# Substitutions in a nanobody against a HicA family toxin

The target is a HicA family addiction module toxin from a Bacteroidales bacterium, possibly a single domain of it.

Target sequence: MKFKIKINEDTSFSDIRLELENLRAAPVTEIPLNHLRKIIEFLGASEVPASGSSVRFRHHILDDHPYYHGYFQIHKIHKGGDKDQIKKNDYSRILHPTLITIIELLEK

Starting nanobody, numbered sequentially rather than by an antibody scheme: QVQLVESGGGLVQAGGSLRLSCAASGFTVSDYDMYWYRQAPGKEREWVAAIIRVFGRKEYADSVKGRFTISRDNAKNTVYLQMNSLKPEDTAVYYCYVVDGGEYWGQGTQVTVSA

Predicted structure:
Amino acid sequence: MKFKIKINEDTSFSDIRLELENLRAAPVTEIPLNHLRKIIEFLGASEVPASGSSVRFRHHILDDHPYYHGYFQIHKIHKGGDKDQIKKNDYSRILHPTLITIIELLEK
Amino acid sequence: QVQLVESGGGLVQAGGSLRLSCAASGFTVSDYDMYWYRQAPGKEREWVAAIIRVFGRKEYADSVKGRFTISRDNAKNTVYLQMNSLKPEDTAVYYCYVVDGGEYWGQGTQVTVSA
């Protein structure tokens, strides 16, 4: 289970789209939350307080979106320390389309 | 404690310029994404500009692209909004905003652009 992306000043939204697709296609059941955080923060989202196992983010480009209203969240699997995970199915159903939407809005 | 204080608003004629300042305390501005929002009377608050901490990428709402510039001065721990070619539709209260564990807004500074 290897989750690698280099994010630097030359990273493009196309590079991010490719990684998001690679994650969706990967033969895994869980994705490290910290790997997804790197991508989410690169896109300009910030983590905000949430209750329980929810992980919640704020993104300015979503402010006027009729569904998101500036925020999105996903359920984490608590493993302790920096090892928390996201179910691959929840990534594919919820987070992947959200992050693609953010990229599309930022590219306009 | 996080605190944001906006200044530099005022009355200006259409076509004029203003520079808004957001003095920050309780955190270092270069460590966080920093934002300008505005709210016109009777309207919802809307995003104007952002400076993203990851490599300092600057982002603008379509309505202000080419006229407004966000920047920061790390020595003064201050974020700026240079507003050029101002229009009456830019009339609003302008707010500085940051997410630092919670969401924090300044008190705002009024910008009024007369025809």

All structures and effects on binding described here are computed estimates, and none has been tested by experiment.

Design 1. The nanobody's V54, in CDR2, rests against target F42. What does the slightly larger side chain of V54I do? Prediction: The design ranks about the same, so the starting sequence remains the current lead. I54 reaches target E41 as well as F42, but the added contact appears to be worth little.

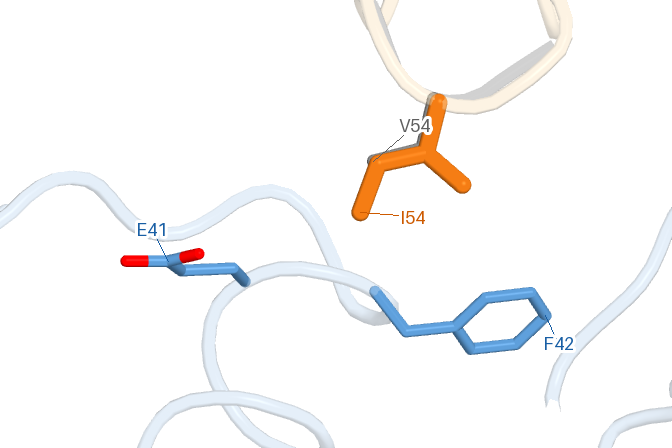
V54I beside target E41 and F42, with the old side chain in gray, the new one in orange and target residues in blue. In every panel, a dashed line is a polar contact in that particular model; the discussion ignores those that don't recur across predictions.

Design 2. F55 in CDR2 lies against the target loop residues I7, N8 and E9. How does a larger ring, F55W, fare? Prediction: The ranking is essentially unchanged, and the substitution is not kept. W55 holds the same loop and adds target E41 and F42, while binder V54 loses its contact with F42. The gains and losses may offset each other.

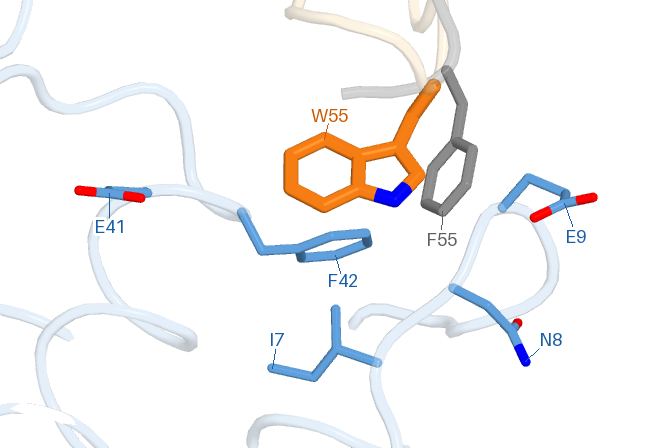
F55W with target I7, N8, E9, E41 and F42.

Design 3. A50 in CDR2 only grazes target H60. What happens when A50N puts a polar amide there? Prediction: The design ranks far worse, and the model cannot place the nanobody reliably. Asparagine may be too large or too polar for this spot, though there are no new contacts to judge by.

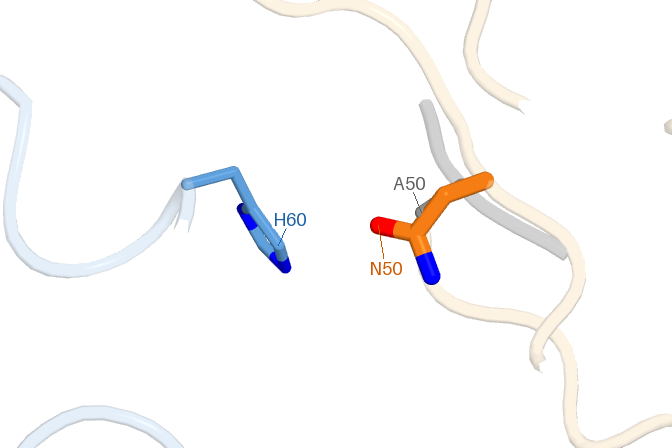
A50N next to target H60.

Design 4. What if F55R replaces the binder ring that meets target I7, N8 and E9 with a positively charged chain? Prediction: Predicted affinity falls sharply, and no dependable bound arrangement emerges. Arginine could in principle pair with target E9, but this patch seems to prefer an aromatic surface.

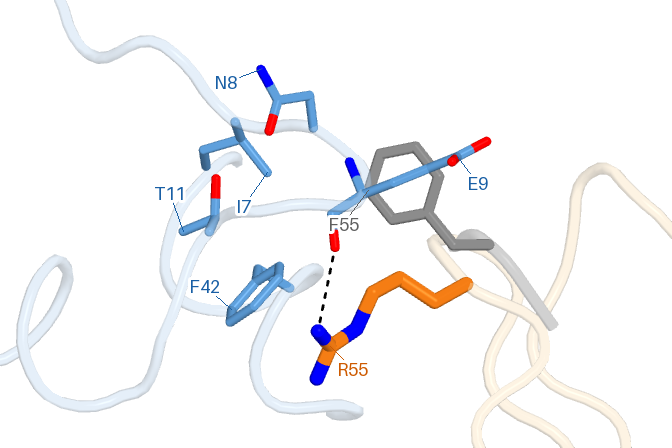
F55R with target I7, N8, E9, T11 and F42.

Design 5. D33 in CDR1 brushes the target loop at G44, A45 and S46. How does the hydrophobic substitution D33L compare? Prediction: It ranks far worse than the current lead and gives no trustworthy complex. The loop offers backbone groups and a serine hydroxyl, which probably suit a small polar neighbor better than leucine.

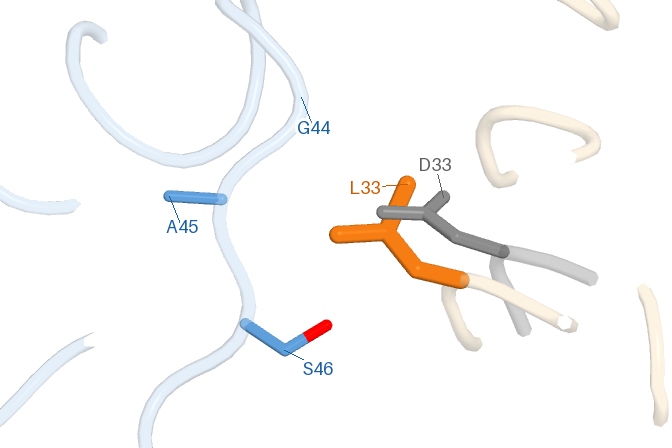
D33L beside target G44, A45 and S46.

Design 6. Y97 in CDR3 forms a hydrogen bond with R58, on a target strand. What is the effect of Y97K? Prediction: There is a large fall in predicted affinity, and the binding geometry becomes uncertain. A likely reason is that lysine removes the ring and its hydroxyl while bringing a positive charge close to the target's arginine.

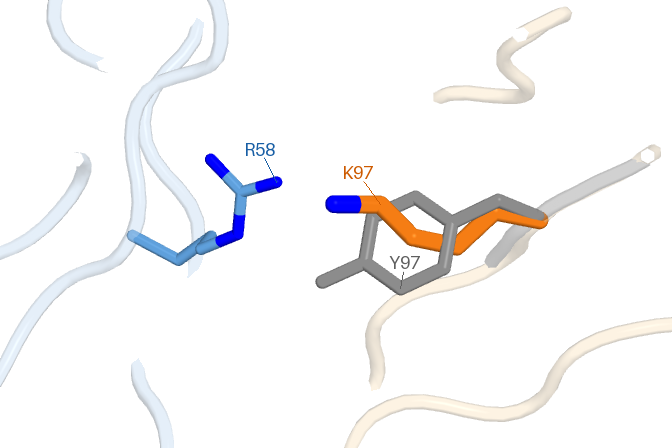
Y97K overlaid on the current lead's complex, with target R58.

Design 7. D100 in CDR3 has no consistent contact with the target. Does removing its charge with D100N matter? Prediction: The design ranks better and becomes the current lead. N100 has no consistent target contact either, and binder Y37 stops packing against target D63, so the contacts do not explain the gain. An effect on overall charge or CDR3 shape is possible.

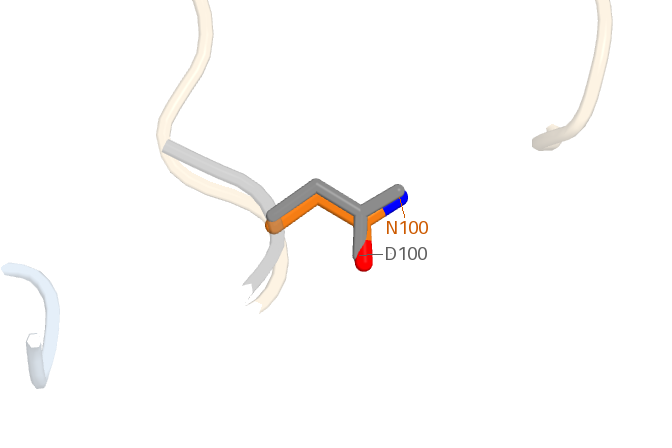
D100N, with no target residue near enough to be drawn.

Design 8. R57 in CDR2 leans on target F13 and hydrogen bonds to the backbone of target F42. What does R57H do to the lead, which now carries D100N? Prediction: The result ranks far worse, without a reliable placement on the target. Histidine is shorter and mostly neutral, so it probably cannot reproduce arginine's bond to the helix backbone.

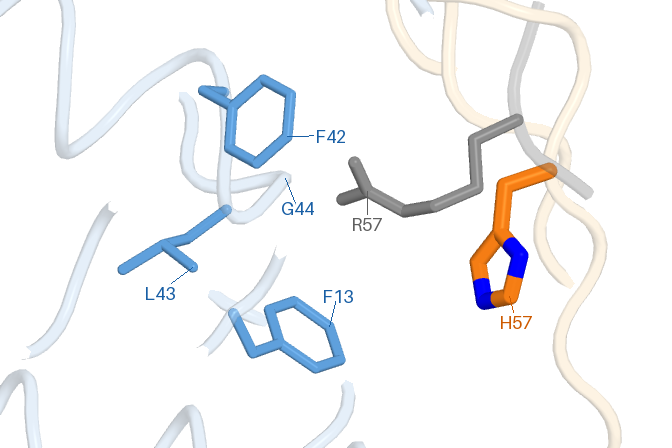
R57H with target F13, F42, L43 and G44.

Design 9. E59 in CDR2 makes a hydrogen bond to target H60. What follows when E59D keeps the charge on a shorter side chain? Prediction: Predicted affinity falls. D59 only skims target H60 and L106, and the hydrogen bond is gone. Glutamate's extra carbon seems necessary to bring the carboxylate within reach.

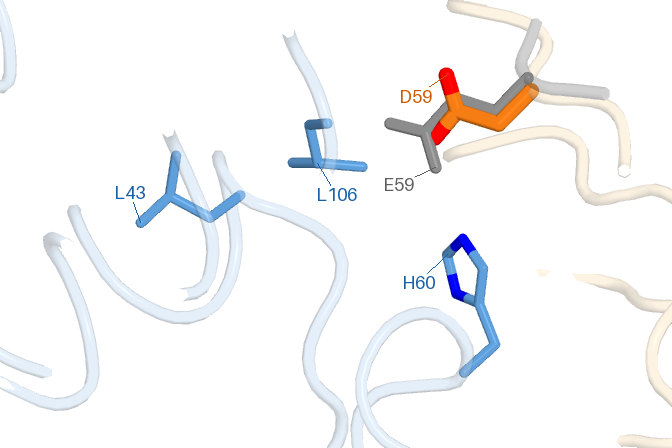
E59D near target L43, H60 and L106.

Design 10. Binder F55 still covers target I7, N8 and E9. How does lysine perform there, in F55K? Prediction: This design ranks worse. K55 touches target E9 and hydrogen bonds to its backbone, but gives up I7 and N8. Since tryptophan is tolerated and both positive residues lose ground, broad aromatic packing looks like this position's main contribution.

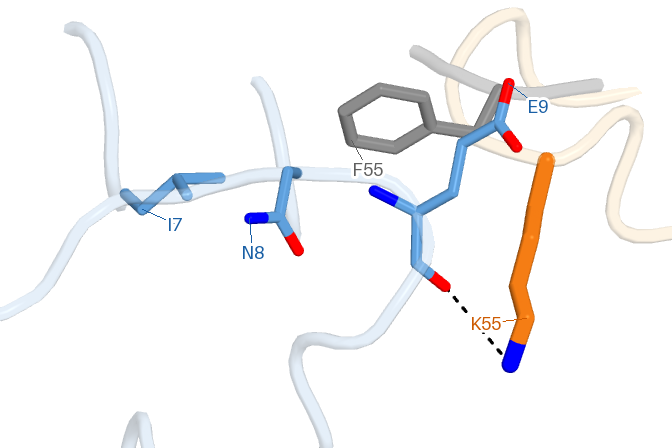
F55K beside target I7, N8 and E9.

Design 11. R53 in CDR2 forms a salt bridge with E41, on a target helix. What comes of exchanging one positive residue for another with R53K? Prediction: Predicted affinity rises, and R53K joins D100N in the current lead. K53 keeps the salt bridge and also packs against E41. Binder F55 gains contact with target F42, and binder Y37 again rests on target D63. Lysine's slimmer tip may let the surfaces settle together more closely.

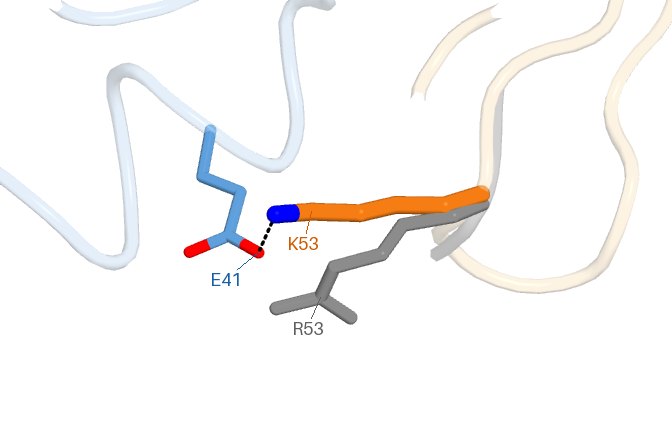
R53K with target E41.

Design 12. Binder Y97 hydrogen bonds to target R58. What if Y97E offers that arginine a negative charge? Prediction: The design ranks far worse. E97 does form a salt bridge with R58, but binder V99 loses its packing against R58, as does binder Y37 against target D63. Charge pairing apparently cannot replace the tyrosine's size and shape.

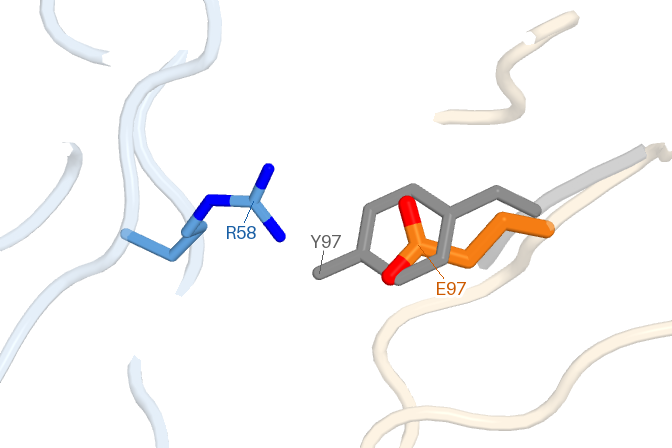
Y97E next to target R58.

Design 13. What does E59Y do, putting an aromatic ring where the binder's glutamate hydrogen bonds to target H60? Prediction: Predicted affinity falls steeply. Y59 lies against target H60 and L106 without the hydrogen bond, and binder R57 now merely touches target F42 instead of bonding to its backbone. The ring seems to cost polar contacts both here and at its neighbor.

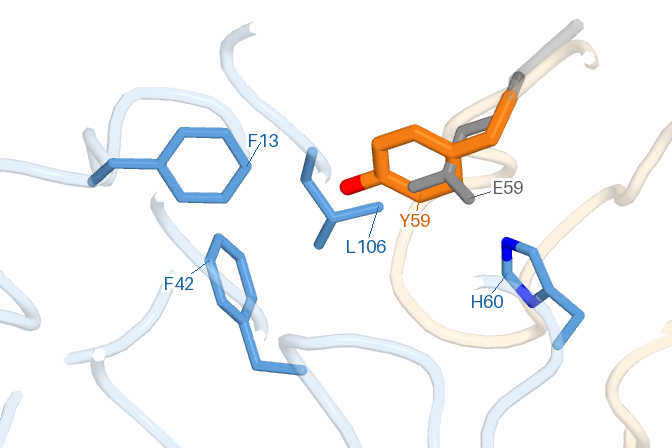
E59Y among target F13, F42, H60 and L106.

Design 14. I52 in CDR2 sits against target G44. How does a polar ring, I52H, fare there? Prediction: It ranks far worse than the current lead. H52 still touches G44, but binder V99 shifts from target R58 to V48, and binder Y37 loses its packing on target D63. Glycine allows a close approach to the backbone, which an aliphatic side chain may fit better than a ring.

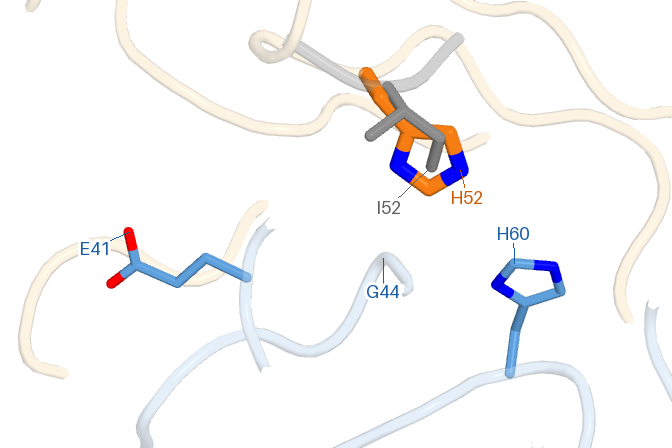
I52H with target E41, G44 and H60.

Design 15. What about I52F, which gives the binder a nonpolar ring at the same contact with target G44? Prediction: Again predicted affinity falls by a wide margin. F52 reaches target H60 as well as G44, but binder E59 loses its hydrogen bond to H60, and binder V99 and Y37 change as they do with I52H. Both rings fare poorly, which suggests that shape matters more than polarity here.

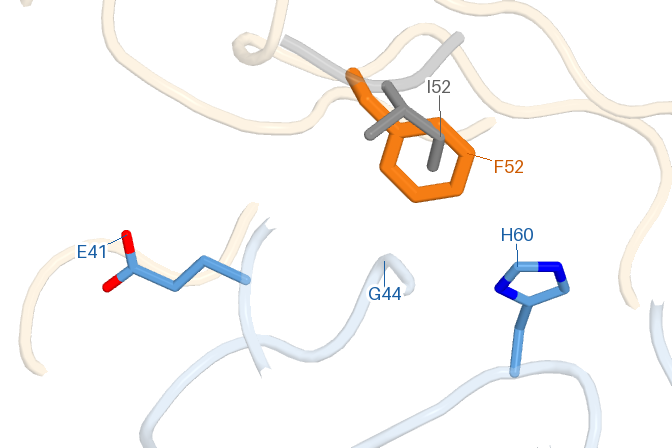
I52F beside target E41, G44 and H60.

Design 16. In the current lead, binder R57 donates a hydrogen bond to the backbone of target F42. What happens with the short, branched substitution R57V? Prediction: The design ranks far worse and yields no convincing complex. Valine's side chain cannot make that bond. Together with R57H, this points to a need for a long hydrogen bond donor.

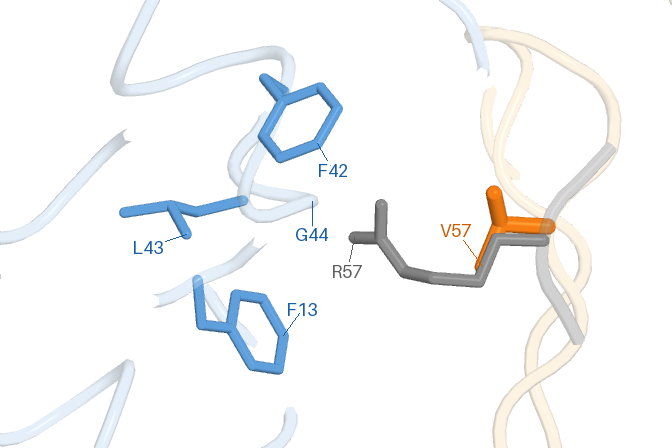
R57V near target F13, F42, L43 and G44.

Design 17. How does Y97H compare, with a smaller polar ring replacing the binder tyrosine that bonds to target R58? Prediction: Predicted affinity falls. H97 makes only glancing contact with R58, probably because it lacks tyrosine's reach. The loss is milder than with lysine or glutamate, so a ring may preserve part of the fit.

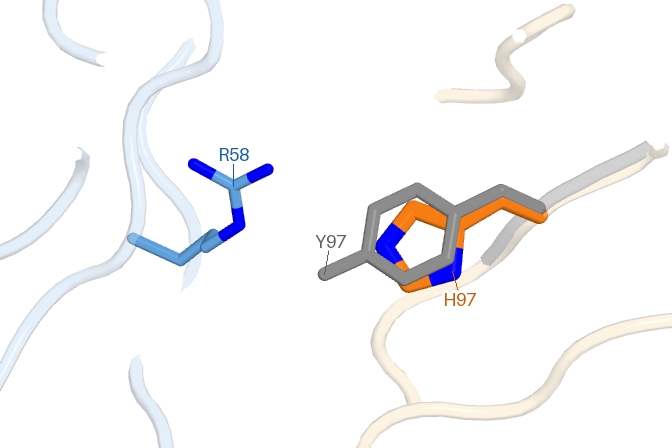
Y97H with target R58.

Design 18. Y35 in CDR1 hydrogen bonds to the backbone of target G44 and rests on target H60. What is the effect of Y35R? Prediction: The design ranks better and takes over as the current lead. R35 keeps both interactions and adds hydrogen bonds to target S46 and H60. Binder R57 gains a bond to the backbone of target L43, while binder V99 moves from target R58 to V48. Arginine's several donor groups probably let it engage more of this polar patch than a single hydroxyl can.

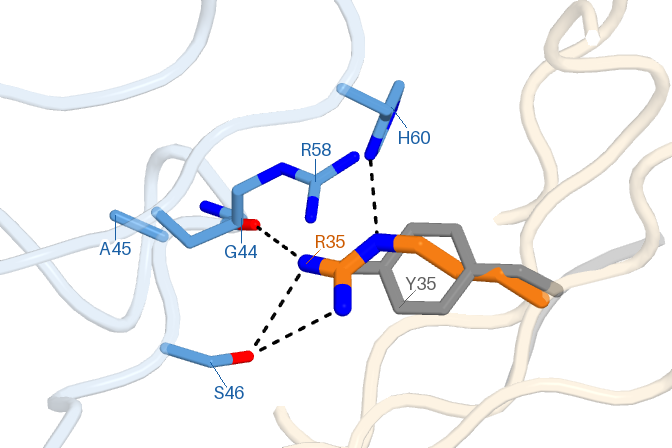
Y35R with target G44, A45, S46, R58 and H60.

Design 19. V99 in CDR3 now lies against target S46 and V48. What does the longer, polar side chain of V99Q do? Prediction: Predicted affinity falls a long way, and the current lead stands. No reliable complex is available to explain this, but glutamine may fit poorly where a compact hydrophobic residue meets the target's valine.

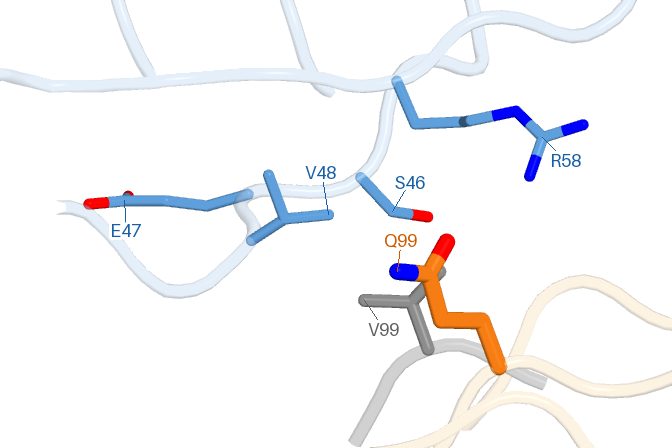
V99Q beside target S46, E47, V48 and R58.

The best design overall is design 18, which carries Y35R, R53K and D100N. It ranks far better than the starting nanobody, and its interface is modeled with confidence.

Final sequence: QVQLVESGGGLVQAGGSLRLSCAASGFTVSDYDMRWYRQAPGKEREWVAAIIKVFGRKEYADSVKGRFTISRDNAKNTVYLQMNSLKPEDTAVYYCYVVNGGEYWGQGTQVTVSA

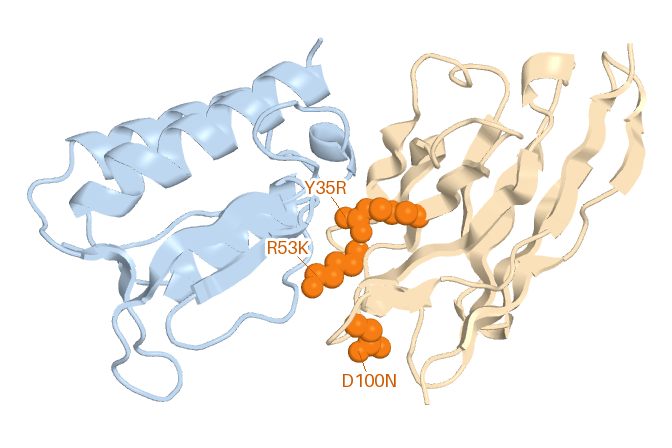
The whole final complex, with the target in pale blue, the nanobody in pale orange and the side chains that differ from the start as orange spheres.

What does this target want from a binder? The predictions favor long hydrogen bond donors facing the target's stretch from F42 to S46. Arginine at binder position 35 links target G44, S46 and H60, and arginine at 57 bonds to the backbone of target F42 and L43. They also favor lysine over arginine at 53 opposite target E41, glutamate at 59 to reach target H60, and tyrosine at 97 against target R58. Neutral asparagine is preferred to aspartate at binder position 100, for reasons the contacts do not show.

For packing, the models prefer an aromatic ring at binder position 55 over target I7 to E9, isoleucine at 52 against target G44, and valine at 99 beside target V48. Binder position 54 accepts valine or isoleucine. The binder's A50 and D33 are also worth keeping, the latter bonding to target S46 in the final complex. Further contacts come from binder residues that are never varied: Y37 with target R58 and D63, W47 with target H60 and I61, D62 with target K108, and E103 with target V48, R58 and Y71.

On the binder, the predictions argue against rings at 52, positive charges at 55, shorter side chains at 57 or 59, tyrosine at 59, and either charge or histidine at 97, as well as D33L, A50N and V99Q. A new salt bridge or extra packing does not by itself raise predicted affinity. The favored substitutions preserve the existing hydrogen bonds and salt bridges.